The surface covered by this nanobody is a mostly helical patch, rich in nonpolar side chains and edged with charged ones, on a peptidoglycan binding domain-containing protein from Sphingomonadales. Nothing was measured in a lab: every structure and outcome came from computer prediction.

Target sequence: MGPGIATGFLQRSLNALNRNGRDFTEIAVDRQIGGKTLAALQTFLQRRRPDGETILLKAVEALQGARYIKLAEQRPANEAFLYGWLAHRIS

Starting nanobody: QVQLAESGGGLVQPGGSLRLSCSASGGTSDILRMGWYRQAPGKQRELVASILYLFGPFTNYADSVKGRFTISRDNVEKRVYLEMNNLKPEDTAVYYCNARTLFGSYWGQGTQVTVSS

Structure prediction before any mutation:
């Protein structure tokens, strides 16, 4: 998976957790780590202490899980990757 | 799969310093965050410090260690360091390296830090 897909997940997660724009101005989901994305991330981490970082990364992970489910639905050969991903999650 | 190896623990007097190191190997390309947790006897494991990888070099610290501990990373290898200064008896714990990836969360075996006169 490329860094751009993961960056898109970050941007979507930040916007979704932004309390209707209360913490920062909503950002474009352009899959690039630029100044607006970094500023939003910094603001989120500061305002949502102490747990916000972990919650944000869990949201990113959830988007990756949804992507793997979609891939498995599209091609049966991808089912092994989804099963492995779920089986190796550690709390 | 990610394997983590910690080093650098030991016995030190109050006010002293230690440097912990953790190296990650295996499928490391999807690491989002590395960090250190600690667990004292009879207590819950707690986050000490973390540093983001993919999304930037932002750091996070528990309030109890802010200003005394510094987390850093190697930009080339998946390795993190924890510089621990002005150590106090309450810092005594087993310190665990942690890596959070897109594929799961992985833990090292732990390294003992003991702060005692």
């Amino acid at each position: 998976m490329g860094p751009g897909i993961a960056t898109g997940f970050l941007q979507r997660s930040l916007n979704a957790l932004n309390r209707n724009g209360r913490d920062f101005t909503e950002i474009a989901v352009d899959r690039q780590i630029g100044g607006k994305t970094l500023a939003a991330l910094q603001t989120f981490l500061q305002r949502r202490r102490p747990d916000g970082e972990t919650i944000l990364l869990k949201a990113v992970e959830a988007l990756q899980g949804a992507r793997y489910i979609k891939l498995a639905e599209q091609r049966p050969a991808n089912e092994a990757f989804l099963y492995g991903w779920l089986a190796h999650r550690i709390s | 799969q990610v394997q983590l190896a910690e080093s650098g623990g030991g016995l030190v007097q109050p006010g002293g310093s230690l440097r912990l190191s953790c190296s990650a190997s295996g499928g490391t390309s999807d690491i989002l965050r590395m960090g250190w947790y600690r667990q004292a006897p009879g207590k819950q494991r707690e986050l000490v410090a973390s540093i983001l990888y993919l999304f930037g070099p932002f750091t996070n610290y528990a309030d109890s260690v802010k200003g005394r501990f510094t987390i850093s990373r190697d930009n080339v290898e998946k390795r993190v360091y924890l510089e621990m200064n002005n150590l106090k008896p309450e810092d005594t714990a087993v310190y665990y390296c942690n890596a959070r990836t897109l594929f799961g969360s992985y833990w090292g075996q732990g390294t003992q830090v003991t702060v005692s006169s």

Numbering is sequential along each chain, not an antibody scheme. At the start, the binder's CDR1 lay by target E53 and L57, CDR2 covered a hydrophobic stretch including L10 and L41, and CDR3 reached E61, Q64 and W85.

## Trial 1: F55W/S105P

With F55W/S105P, predicted binding improved. In CDR2, W55 kept phenylalanine's contacts with target A6, L10, L57 and V60, reached I33 and hydrogen-bonded to T7. Tryptophan offers both a broader ring and an NH donor. In CDR3, P105 gained a backbone hydrogen bond to target H88, which binder Y106 now also touched. Either mutation could have been responsible, and both were carried forward.

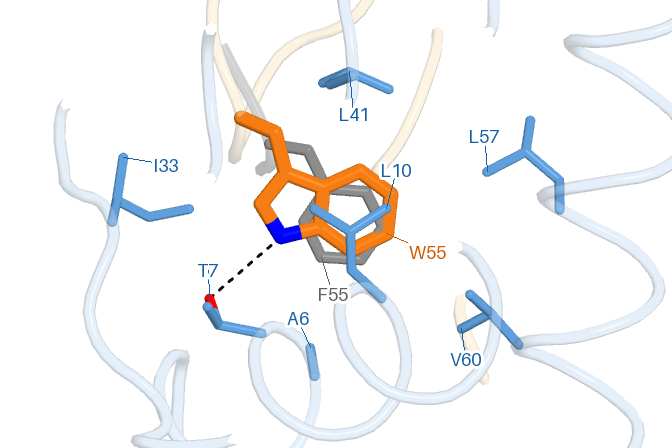
F55W beside target A6, T7, L10 and I33, with the old side chain gray, the new one orange and target residues blue. Dashes in these pictures mark polar contacts in a single prediction; a bond that most other predictions lack is treated as absent in the text.

## Trial 2: F58D/G104R

Edited by F58D/G104R, the binder was expected to bind far less strongly than the best design so far. No reliable pose emerged. CDR2's F58 had rested on target L41, Q42 and L45, a largely greasy spot for aspartate. CDR3's G104 had grazed target E61, H88 and R89, where arginine may not fit.

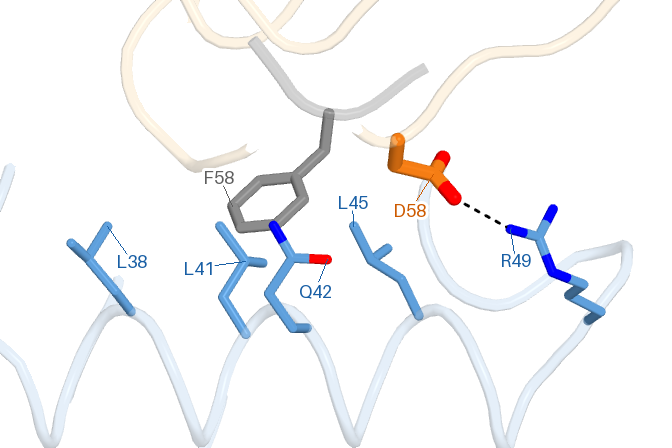
F58D near target L41, Q42 and L45.

## Trial 3: S50Y/L102N

S50Y/L102N made the binder much worse in prediction, leaving its placement uncertain. CDR2's small S50 had hydrogen-bonded to target E53, and CDR3's L102 had nestled against M1, A6 and Q64. Crowding by tyrosine or poorer packing by polar asparagine could explain the loss.

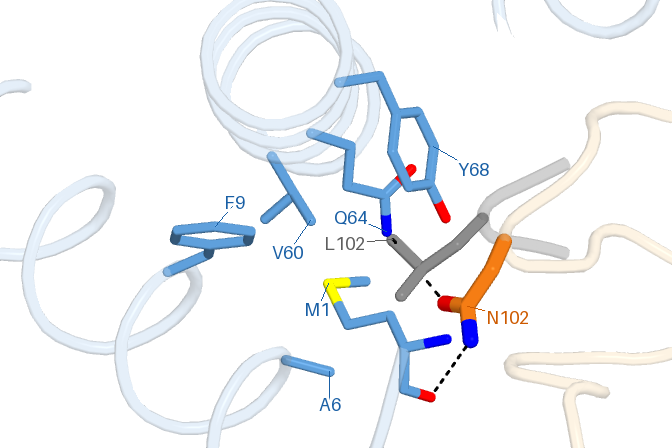
L102N near target M1, A6 and Q64.

## Trial 4: W55F/R100H

With W55F/R100H, modelled binding weakened. F55 retained only target A6 and L10, losing the T7 hydrogen bond. In CDR3, H100 still touched target L57 but lacked arginine's salt bridge to E61, as expected of a shorter, mostly neutral residue. Both losses may have mattered.

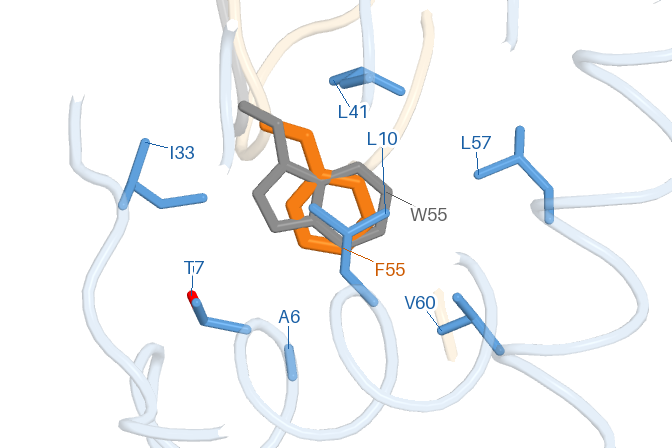
W55F among target A6, T7, L10 and I33.

## Trial 5: F103Y

Given F103Y, the binder was predicted to bind about as strongly as before. CDR3's F103 had leaned on target W85, whereas tyrosine only brushed Y68, W85 and H88. Its hydroxyl brought no evident benefit, and phenylalanine stayed.

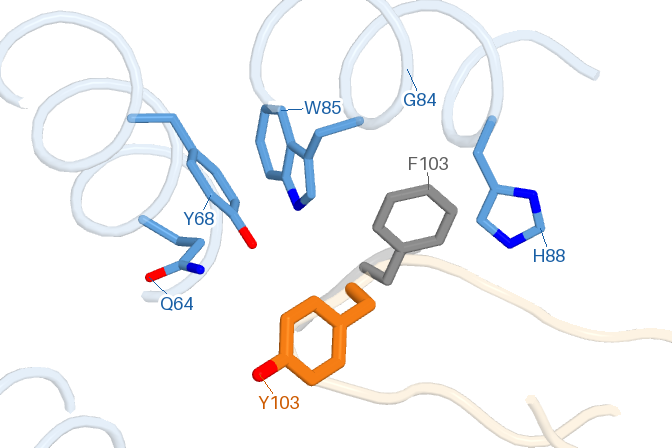
F103Y near target Y68, W85 and H88.

## Trial 6: R33E

R33E lowered the computed affinity. CDR1's R33 had formed a salt bridge with target E53, hydrogen-bonded to T54 and lain against L57. Glutamate instead put a negative charge beside E53. The binder's S50 hydrogen bond and R100 salt bridge also vanished, suggesting that repulsion unsettled the wider interface.

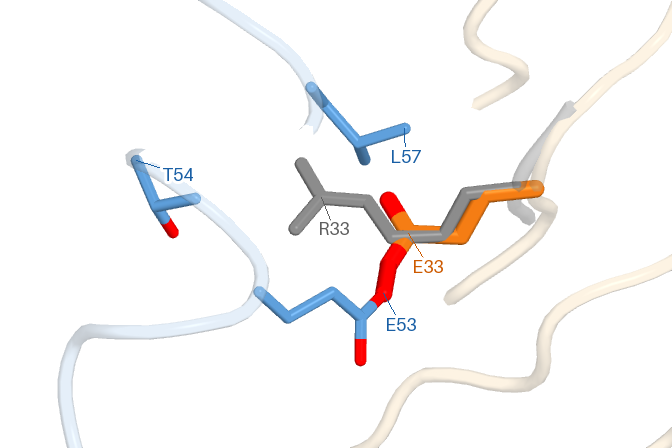
R33E beside target E53, T54 and L57.

## Trial 7: F103L

With F103L, predicted binding held roughly steady. Leucine traded the ring's packing on target W85 for glancing contacts with Y68, W85, H88 and R89. That packing apparently contributed little, though the swap earned no place in the design.

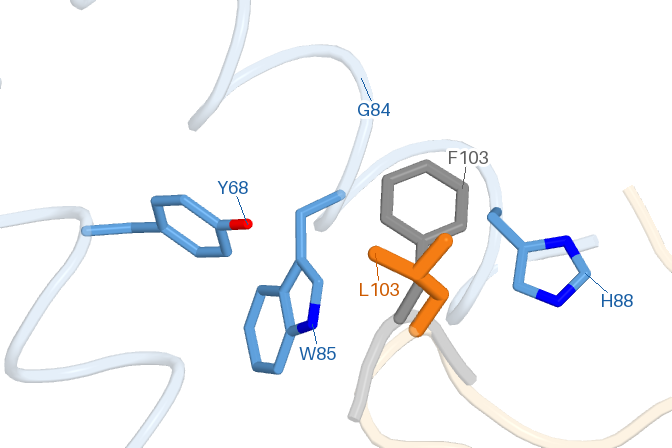
F103L near target Y68, W85 and H88.

## Trial 8: W55H/P105R

Carrying W55H/P105R, the binder was expected to bind far less strongly, and no dependable pose was found. Histidine is smaller and more polar than tryptophan, probably a poor match for target L10 and I33. Arginine replaced the proline whose backbone had bonded to target H88, so the cause remained ambiguous.

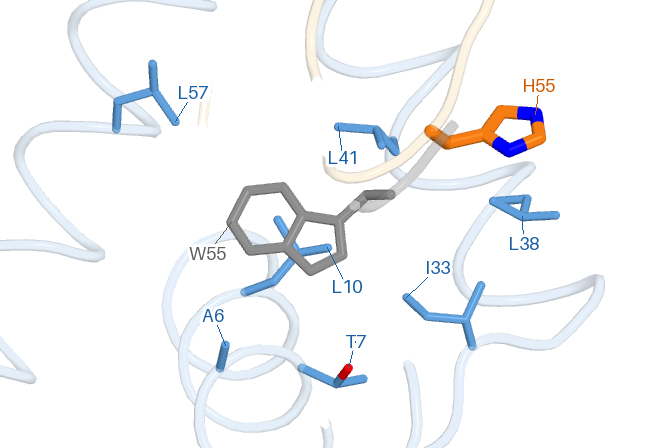
W55H among target T7, L10, I33 and L57.

## Trial 9: L102Y/P105E

L102Y/P105E worsened modelled binding. Y102 kept target M1 and Q64 and the backbone hydrogen bond to W85, but lost A6. E105 made no lasting contact, while binder Q1 picked up a hydrogen bond to target H88. Losing proline's rigidity or leucine's fit may have loosened CDR3.

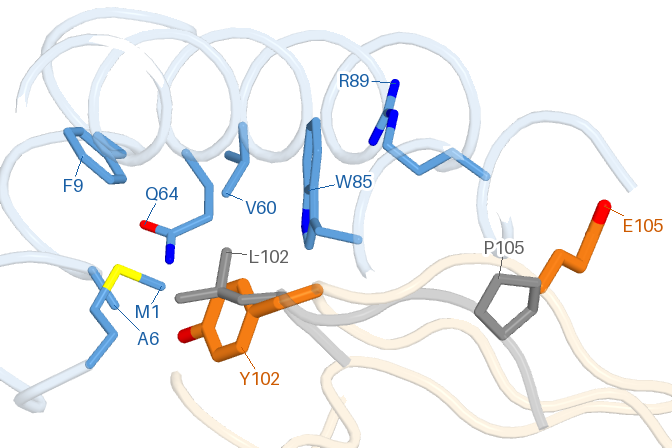
L102Y/P105E with target M1, A6, Q64 and W85.

## Trial 10: S50K/W55D/F58W

With S50K/W55D/F58W, predicted binding fell sharply, and the binder could not be placed reliably. Aspartate would bring charge into W55's hydrophobic site around target L10 and I33, a plausible cause. However, lysine and tryptophan also added bulk where the binder had met target E53 and L41.

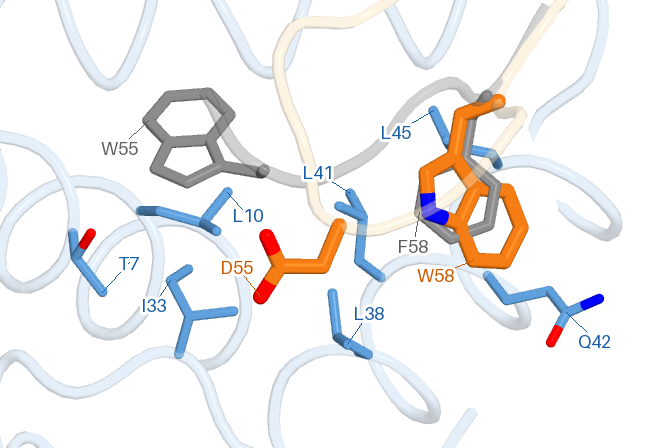
W55D/F58W laid onto the earlier design's pose, near target L10, I33, L41 and L45.

## Trial 11: W55I/F103G/P105Y

Edited by W55I/F103G/P105Y, the binder was computed to bind less strongly. I55 kept target L10 and I33 and shifted toward T37, L38 and L41, without the T7 hydrogen bond. G103 and Y105 only skimmed the area around target H88, and binder Y106 lost that residue. New CDR1 and CDR2 contacts apparently did not compensate.

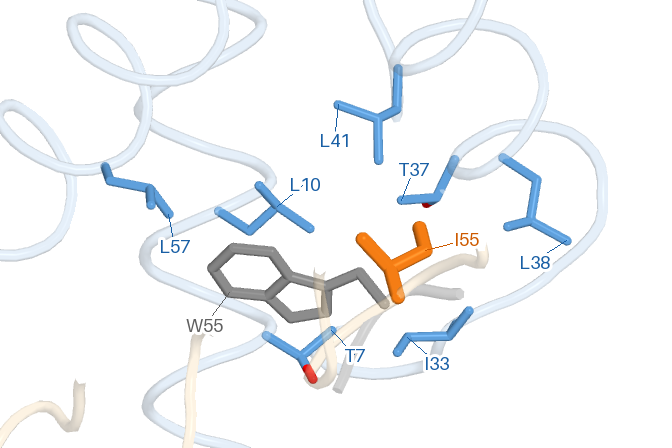
W55I among target L10, I33, L38 and L41.

## Trial 12: L54F

L54F improved predicted binding and was kept. This CDR2 position touched target P3 before and after, so the contacts alone do not explain the gain, although aromatic rings often stack well on proline. Elsewhere, binder W55 gained packing on target T7 but lost L57, and N60 replaced S50 in hydrogen-bonding to target E53.

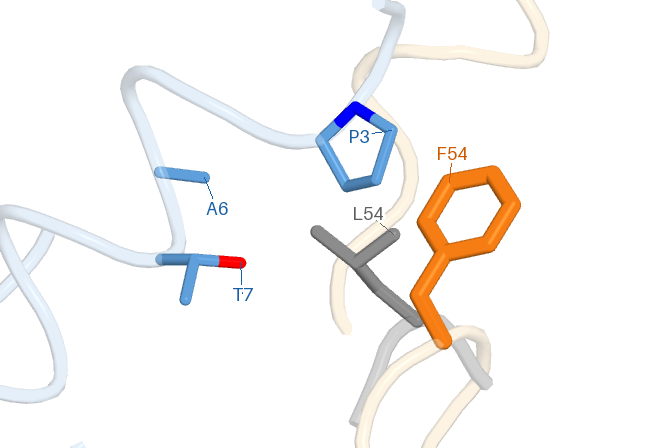
L54F beside target P3, A6 and T7.

## Trial 13: S29D/P57D/F103Y

With S29D/P57D/F103Y, modelled binding improved, and this became the best design so far. CDR1's S29 had touched target G2, whereas D29 only grazed P3. CDR2's position 57 had no stable contact either way, and Y103 kept target W85 but lost Q64 and Y68. These contacts leave the gain unexplained. F103Y alone had been neutral earlier, hinting at an indirect role for the aspartates.

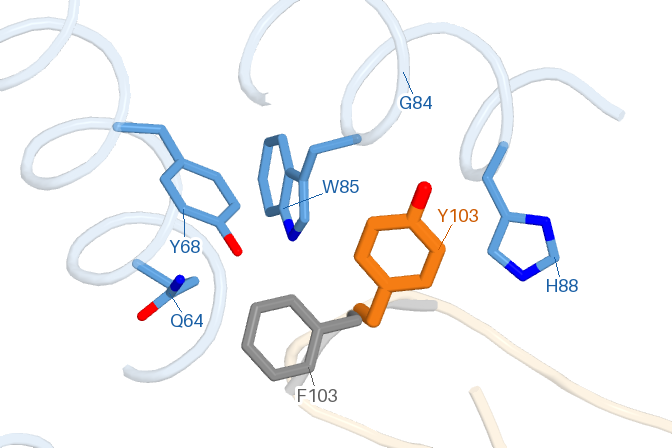
F103Y near target Q64, Y68 and W85.

## Trial 14: L52F

Given L52F, the binder was predicted to bind far less strongly. CDR2's L52 had touched target E53, and phenylalanine added L41, L45 and L57. Yet binder L32 lost target L57 and V60, and W55 lost its packing on T7. The ring probably wedged the binder into a poorer position, showing that extra local contact can be costly elsewhere.

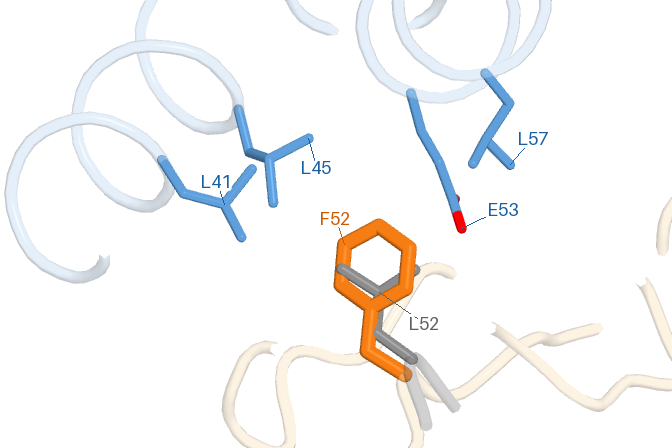
L52F among target L41, L45, E53 and L57.

## Trial 15: L52F/F58T

L52F/F58T made computed binding much worse. F52 touched target E53 and L57, while the small T58 kept L41 but lost Q42 and L45. Binder L32 and R33 both left target L57. Shrinking a nearby side chain did not appear to relieve the ring at 52.

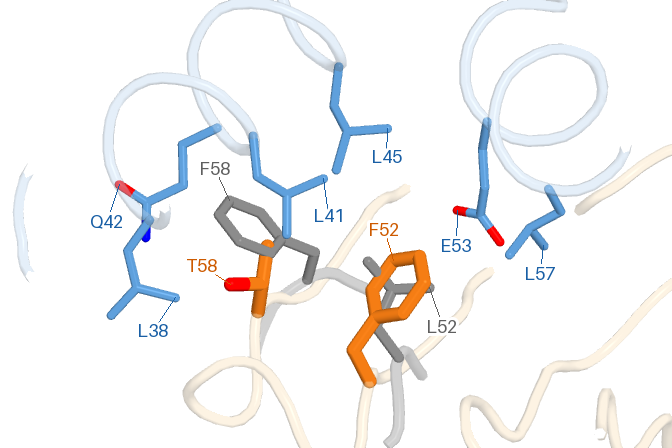
L52F/F58T near target L41, L45, E53 and L57.

## Trial 16: I31L/L32F/L52F

With I31L/L32F/L52F, predicted binding weakened greatly. In CDR1, position 31 stayed out of steady contact, and F32 kept target L57 but lost V60. F52 reached target L41 as well as E53. Since L52F alone had caused a large drop, it was the likeliest cause.

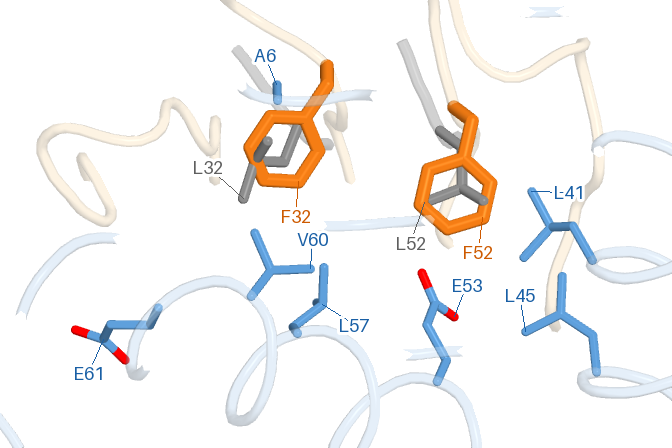
L32F/L52F near target L41, E53, L57 and V60.

## The resulting design

The best design overall came from trial 13 and carried S29D/L54F/F55W/P57D/F103Y/S105P. It was predicted to bind far better than the starting nanobody, with moderate confidence in the modelled interface.

Final sequence: QVQLAESGGGLVQPGGSLRLSCSASGGTDDILRMGWYRQAPGKQRELVASILYFWGDFTNYADSVKGRFTISRDNVEKRVYLEMNNLKPEDTAVYYCNARTLYGPYWGQGTQVTVSS

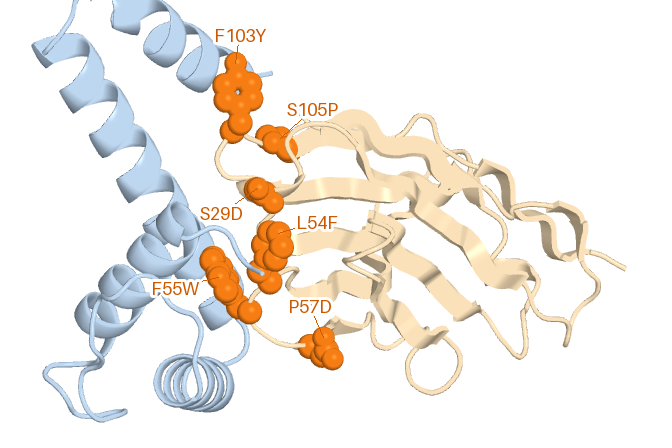
The final complex, with the target pale blue, the binder pale orange and side chains that differ from the start as orange spheres.

## What this target wants

The predictions favored aromatic CDR2 side chains on the target's hydrophobic surface: F54 on target P3, W55 against A6, L10, I33 and V60 with a hydrogen bond to T7, and F58 on L41 and L45. They also favored binder arginines facing the target's acids, R33 at E53 and R100 at E61, along with leucines at binder positions 32, 52 and 102. P105 and Y106 held target H88, while binder position 103 tolerated phenylalanine, tyrosine or leucine.

Support was clearest for positions 33, 52 and 54, which were changed singly. The other positions carrying the interface changed only in combination, or not at all. The predictions argued against a negative charge facing target E53 and against phenylalanine at binder position 52, and less certainly against small or polar replacements at 55 and 58.